# A nanobody against immunity protein 8 of a Nocardiopsaceae polymorphic toxin system

Target sequence: MSTFVIEKFTPEIHTLIIAPAGVCPDMRERWSYELFCDDRLIFAGSDLGSPSGVTEDEVAAHALLWLTLQPGDTDEEYFADYTPDQRAWCAENAETLSMCLYDENGSDVMDLSPYRVED

Starting nanobody, numbered sequentially like the target: QVQLQESGGGLVQAGGSLRLSCAASGGTFRLYDMAWFRQAPGKAREFAAGIEALFGSTDYEDSVKGRFTISRDNAKNTMYLQMNSLKPEDTAVYYCAARRDPNGIIARRPEDYAYWGKGTQVTVSS

All structures and binding outcomes here are in silico predictions, not measurements.

## CDR2 and the target's helical face

In the first trial, L54F appeared to boost predicted binding. The CDR2 leucine had packed only against target H62, whereas phenylalanine also reached A61, L65 and M110. The larger ring probably covered this mostly nonpolar patch better, outweighing a lost backbone hydrogen bond from binder N103 to target R28. This variant became the parent sequence.

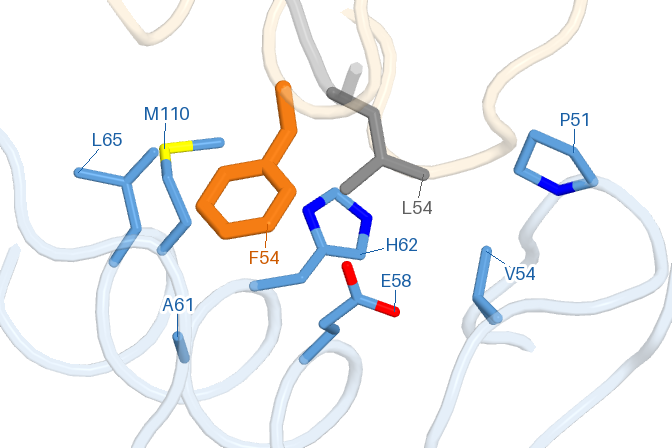
L54F near target A61, H62, L65 and M110, with the old side chain gray, the new one orange and target residues blue. Dashes in these pictures mark polar contacts in a single prediction; the description keeps to bonds found in a majority of the models.

The Y32L+F54W variant, set against the parent sequence, was a far weaker binder in the model. Y32 in CDR1 had hydrogen-bonded to target T74 and the backbone of D73, but leucine made no lasting contact, and binder T28 lost interactions with D73 too. Tryptophan reached the same residues as phenylalanine. Either substitution could have been responsible, and neither was kept.

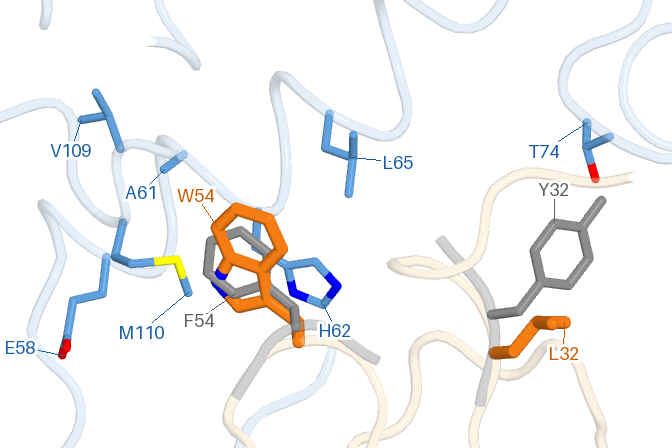
Y32L+F54W, shown with target H62, L65, T74 and M110.

## CDR3, CDR1 and the target loop around T74

Next came R100P, which left predicted binding about the same. The CDR3 arginine had packed against target W66, T74 and Y78, hydrogen-bonded to T74 and formed a salt bridge with D75. Proline only grazed this area, while binder F55 and Y115 gained packing. The arginine's contacts may have been worth less than they looked, or were offset by those gains. The parent sequence stayed.

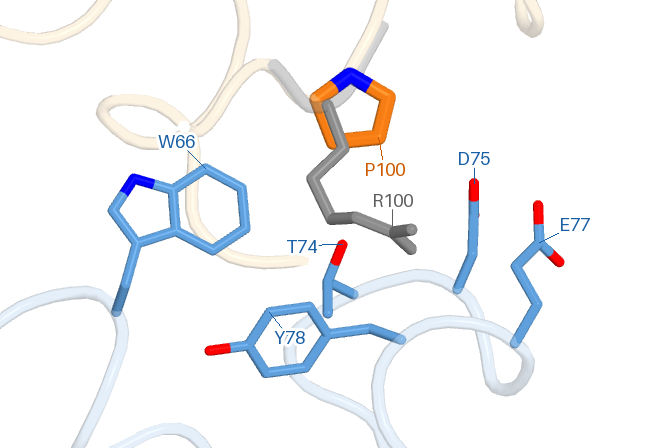
R100P beside target W66, T74, D75 and Y78.

Y32M+D101M appeared to compromise modelled binding and was dropped. Methionine at 32 replaced neither of the tyrosine's hydrogen bonds, and its neighbors loosened: binder T28 lost interactions with target D73, and L31 its packing on W66. CDR3 position 101 only brushed W66 before and after. The contacts pointed toward Y32M, although the pairing left that uncertain.

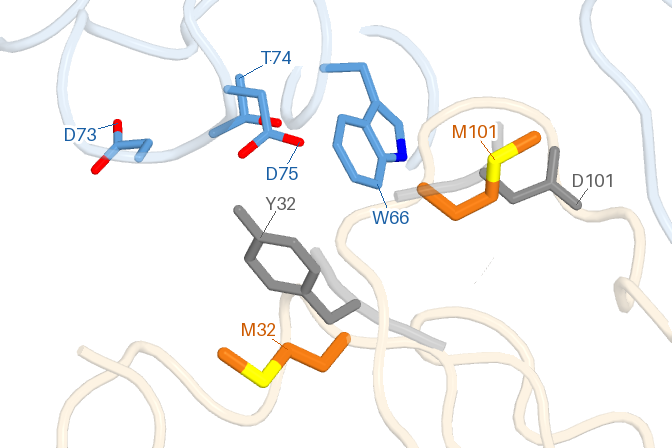
Y32M+D101M near target W66, D73, T74 and D75.

## Binder positions along the target's helix and strands

The Y32F+F55M variant was predicted to be a far weaker binder, and the model could not place it reliably on the target. Y32F removed the hydroxyl that could hydrogen-bond to the target loop. F55M replaced a CDR2 ring that had lain against target S50, P51, V54, E58 and H62 with a flexible chain. Without a dependable structure, the two effects could not be separated. The parent sequence was retained.

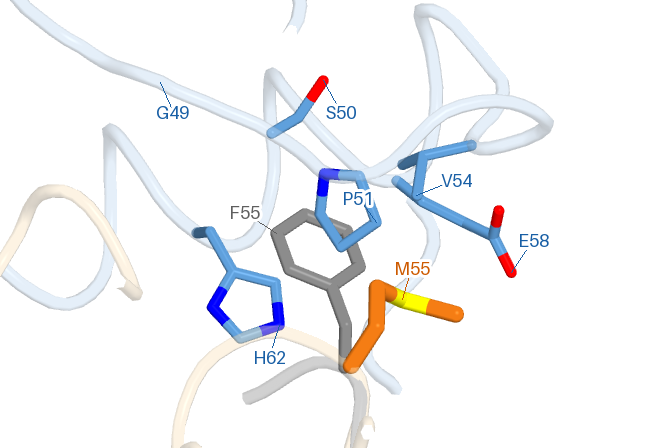
F55M with target S50, P51, V54, E58 and H62.

Consider F54W+N103R: it greatly hurt predicted binding and was discarded. Tryptophan again added no new partners. In CDR3, N103 had skimmed target R28, D47, G49 and S50, while arginine made a backbone hydrogen bond to R28. Binder R30 lost its hydrogen bond to the target's V109 backbone. Both F54W variants had fared badly, suggesting that tryptophan was too bulky, though a positive charge near target R28 might also have hurt.

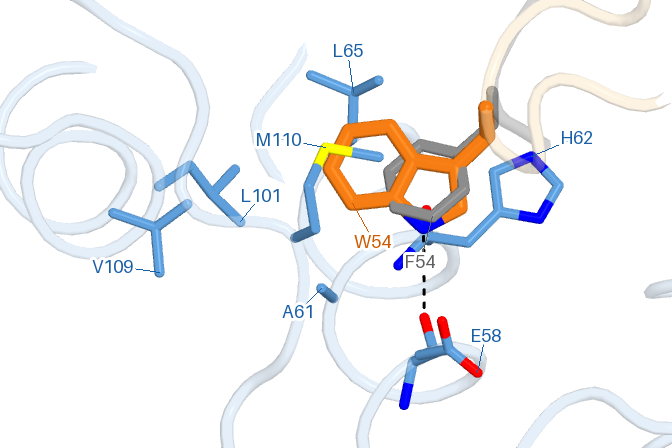
F54W among target A61, H62, L65 and M110.

N103S+A114E appeared to strengthen predicted binding and gave the new parent sequence. Serine touched target D47, G49 and S50 only lightly, and CDR3 position 114 had no stable contact before or after. The gains lay in CDR1, where T28 added packing on target L69 and L31 on Q70. The substituted residues' own contacts did not explain the result.

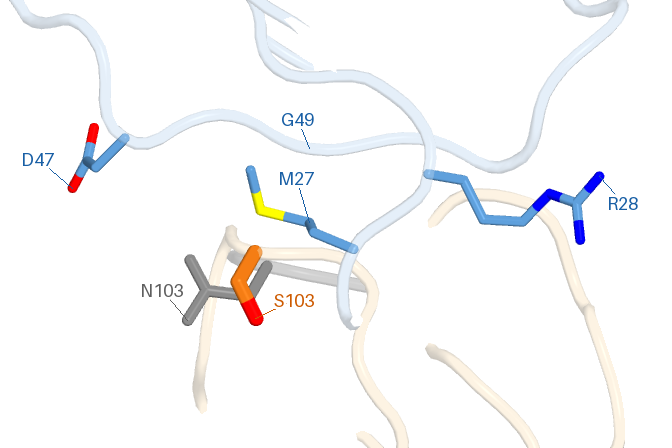
N103S near target R28, D47 and G49.

## The surfaces around target W66, R28 and H62

Compared with its parent, L31I+I105F was a stronger binder in the model, and both substitutions were carried forward. Isoleucine in CDR1 kept the leucine's packing on target L65, W66 and L69 but gave up Q70 and D73. In CDR3, I105 had hardly reached target D26, whereas phenylalanine packed against R28. An aromatic ring can lie favorably against arginine's flat, charged end, but this trial could not divide the credit.

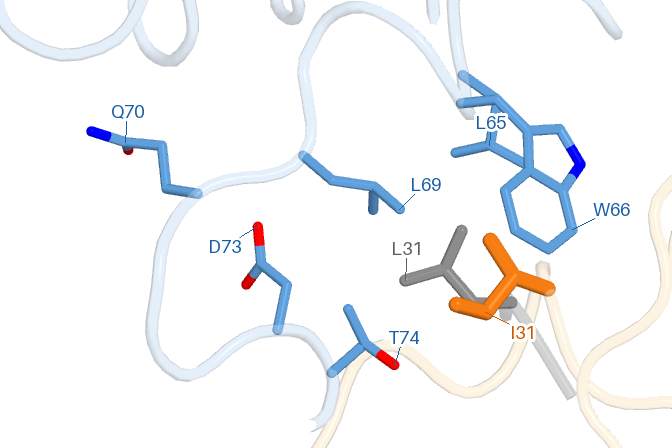
L31I against target L65, W66 and L69.

Then came I31A, which hurt predicted binding and was not kept. Alanine retained target L69 but lost L65 and W66. A methyl group was probably too short to cover this hydrophobic surface.

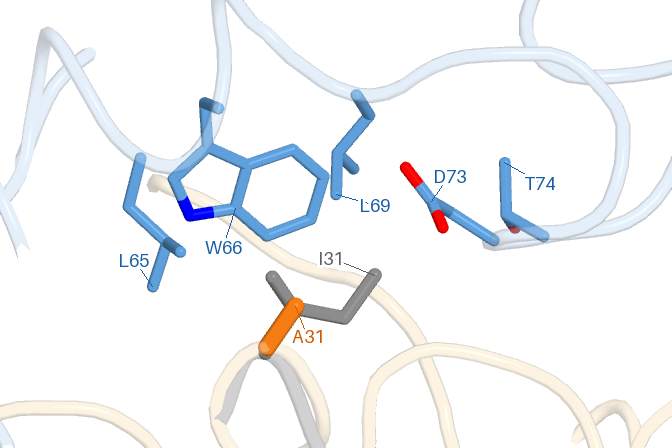
I31A facing target L65, W66 and L69.

F54H appeared to compromise modelled binding severely. Histidine still packed against target A61, H62 and M110 and added a hydrogen bond to the E58 backbone. However, it lost L65, and binder P102 lost its backbone hydrogen bond to H62. The new bond probably could not pay for placing a smaller, polar ring on a largely nonpolar patch. F54 stayed.

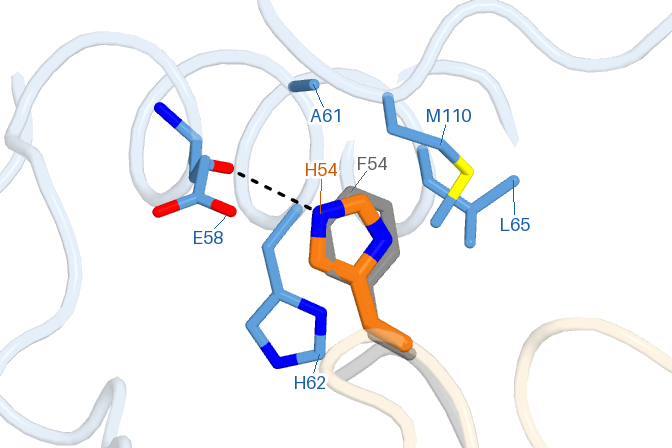
F54H among target E58, A61, H62, L65 and M110.

The Y32R+F55V variant was a far weaker binder by prediction, with no trustworthy bound structure, and was dropped. In the parent sequence, Y32 hydrogen-bonded to target T74, and F55 covered a patch from S50 to H62. Valine offered much less surface and arginine introduced a flexible charge, but neither could be singled out.

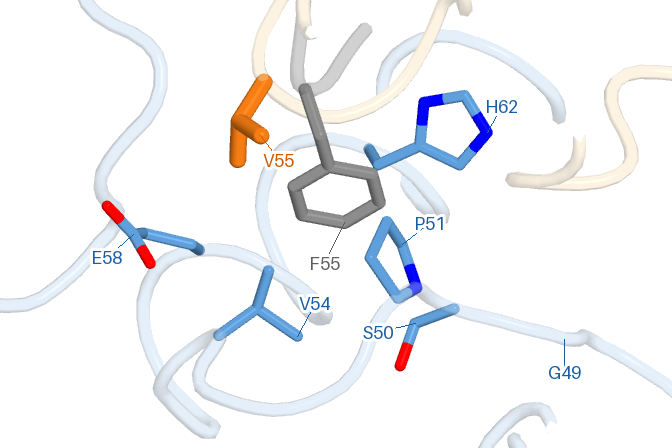
F55V with target S50, P51, V54, E58 and H62.

## The target's acidic loop and its neighbors

Take R100P+D101T: it helped predicted binding and became the parent sequence. Proline gave up the arginine's packing on target W66 and Y78, hydrogen bond to T74 and salt bridge with D75. Threonine, like aspartate, only brushed W66, and binder Y32 lost its hydrogen bond to T74. These contacts did not explain the gain. Proline may have stiffened CDR3, or removing a negative charge near an acidic surface may have helped. R100P alone had been neutral, which hinted at a role for D101T, but in a different parent.

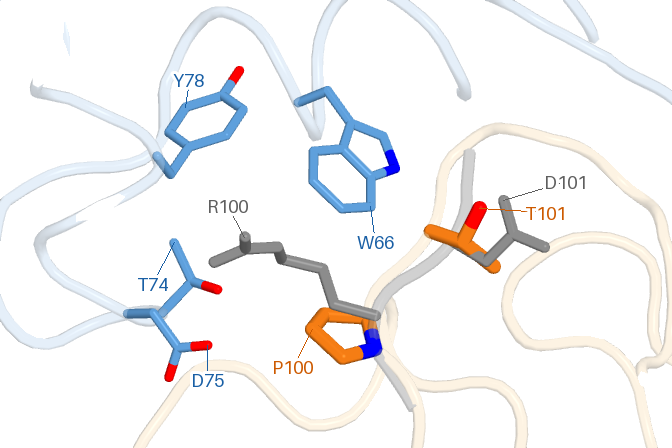
R100P+D101T near target W66, T74, D75 and Y78.

The reversion I31L appeared to weaken modelled binding, so isoleucine stayed. Both side chains packed against target L65, W66 and L69, but only isoleucine reached T74 in this parent. With leucine, binder T28 also lost its packing on L69 and a hydrogen bond to D73. Since the two residues are isomers, shape probably mattered here as well as hydrophobicity.

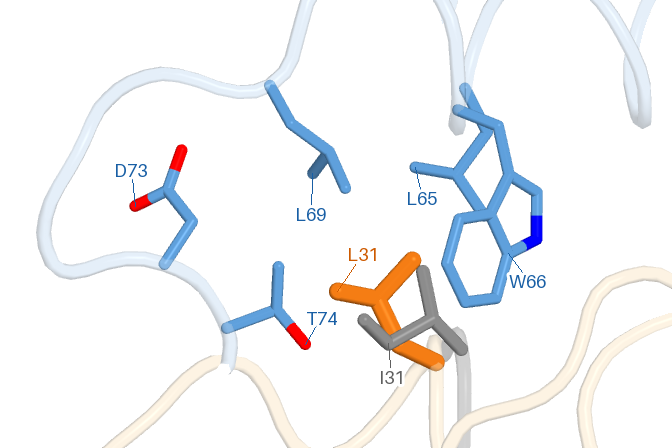
I31L beside target L65, W66, L69 and T74.

The T28N variant was predicted to bind more strongly than its parent, which it replaced. Asparagine in CDR1 kept the backbone-to-backbone hydrogen bond and packing with target D73, but lost threonine's other hydrogen bond to D73 and its packing on L69. The contacts did not account for the improvement; asparagine may have suited the loop's backbone shape better.

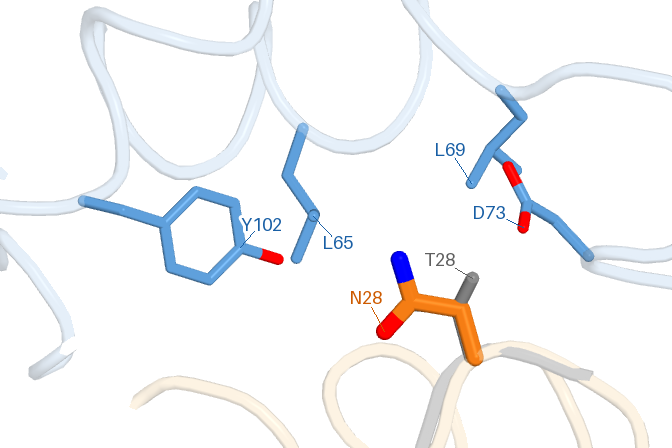
T28N near target L69 and D73.

Now P102R: it made essentially no difference to predicted binding and was not adopted. Both CDR3 residues packed against target W66 and made a backbone-to-backbone hydrogen bond with G49. Arginine lost the backbone bond to H62, but added hydrogen bonds to target Y33 and Y78, a salt bridge with D47 and packing on L48. The cost of ordering a long side chain and stripping water from its charge may have cancelled these gains.

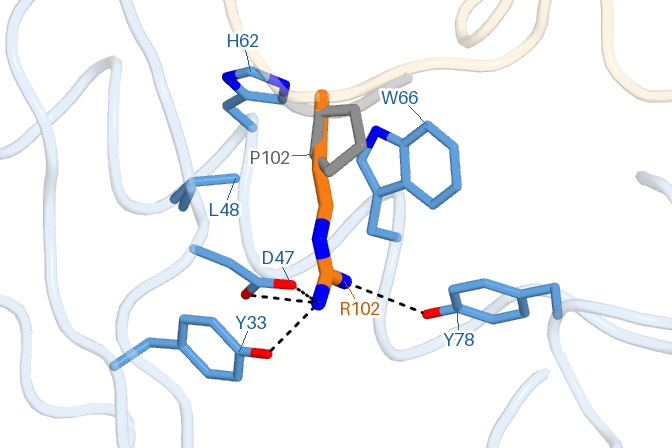
P102R among target Y33, D47, L48, W66 and Y78.

## The assembled interface

The best design was T28N+L31I+L54F+R100P+D101T+N103S+I105F+A114E. Its interface was modelled with confidence, and its predicted binding was far better than that of the starting nanobody.

Final sequence: QVQLQESGGGLVQAGGSLRLSCAASGGNFRIYDMAWFRQAPGKAREFAAGIEAFFGSTDYEDSVKGRFTISRDNAKNTMYLQMNSLKPEDTAVYYCAARPTPSGFIARRPEDYEYWGKGTQVTVSS

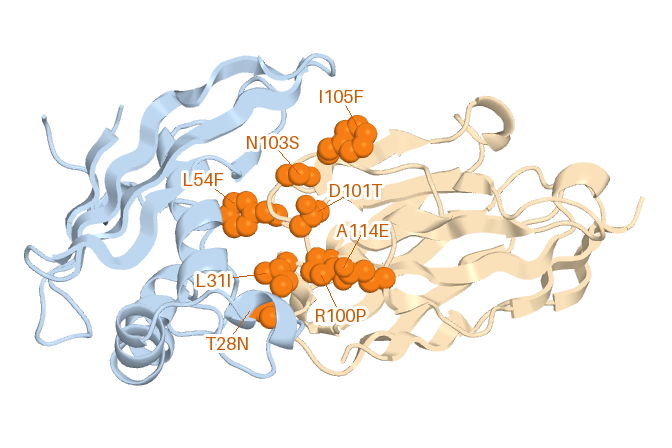
The final complex, with the target pale blue, the binder pale orange and side chains that differ from the start as orange spheres.

The predictions favored nonpolar side chains of fitting shape on the target's helical face. At binder position 54, phenylalanine covered target A61, H62, L65 and M110, outperforming leucine and histidine. At 31, isoleucine suited target L65, W66 and L69 better than leucine or alanine. Binder F55 on target P51 and V54, and F105 on target R28, extended the packing, though neither was tested alone.

Polar contacts surrounded this core. The backbones of binder G27 and N28 paired with target G72 and D73, and that of P102 with G49. Binder R30 formed a salt bridge with target D108 and hydrogen-bonded to the L101 and V109 backbones, while framework N74 bonded to target D108 and CDR3 Y115 to target D75. R30, N74 and Y115 were never varied, so their importance was inferred from structure alone.

The predictions argued against a small side chain at 31 and a polar ring at 54. Less certainly, since these changes always came in pairs, they disfavored tryptophan at 54 and replacing F55 or Y32, even though Y32 ended without a steady target contact. Arginine at 100 or 102 offered no predicted advantage over proline despite its salt bridges, so well-fitted packing was a better guide than added charge.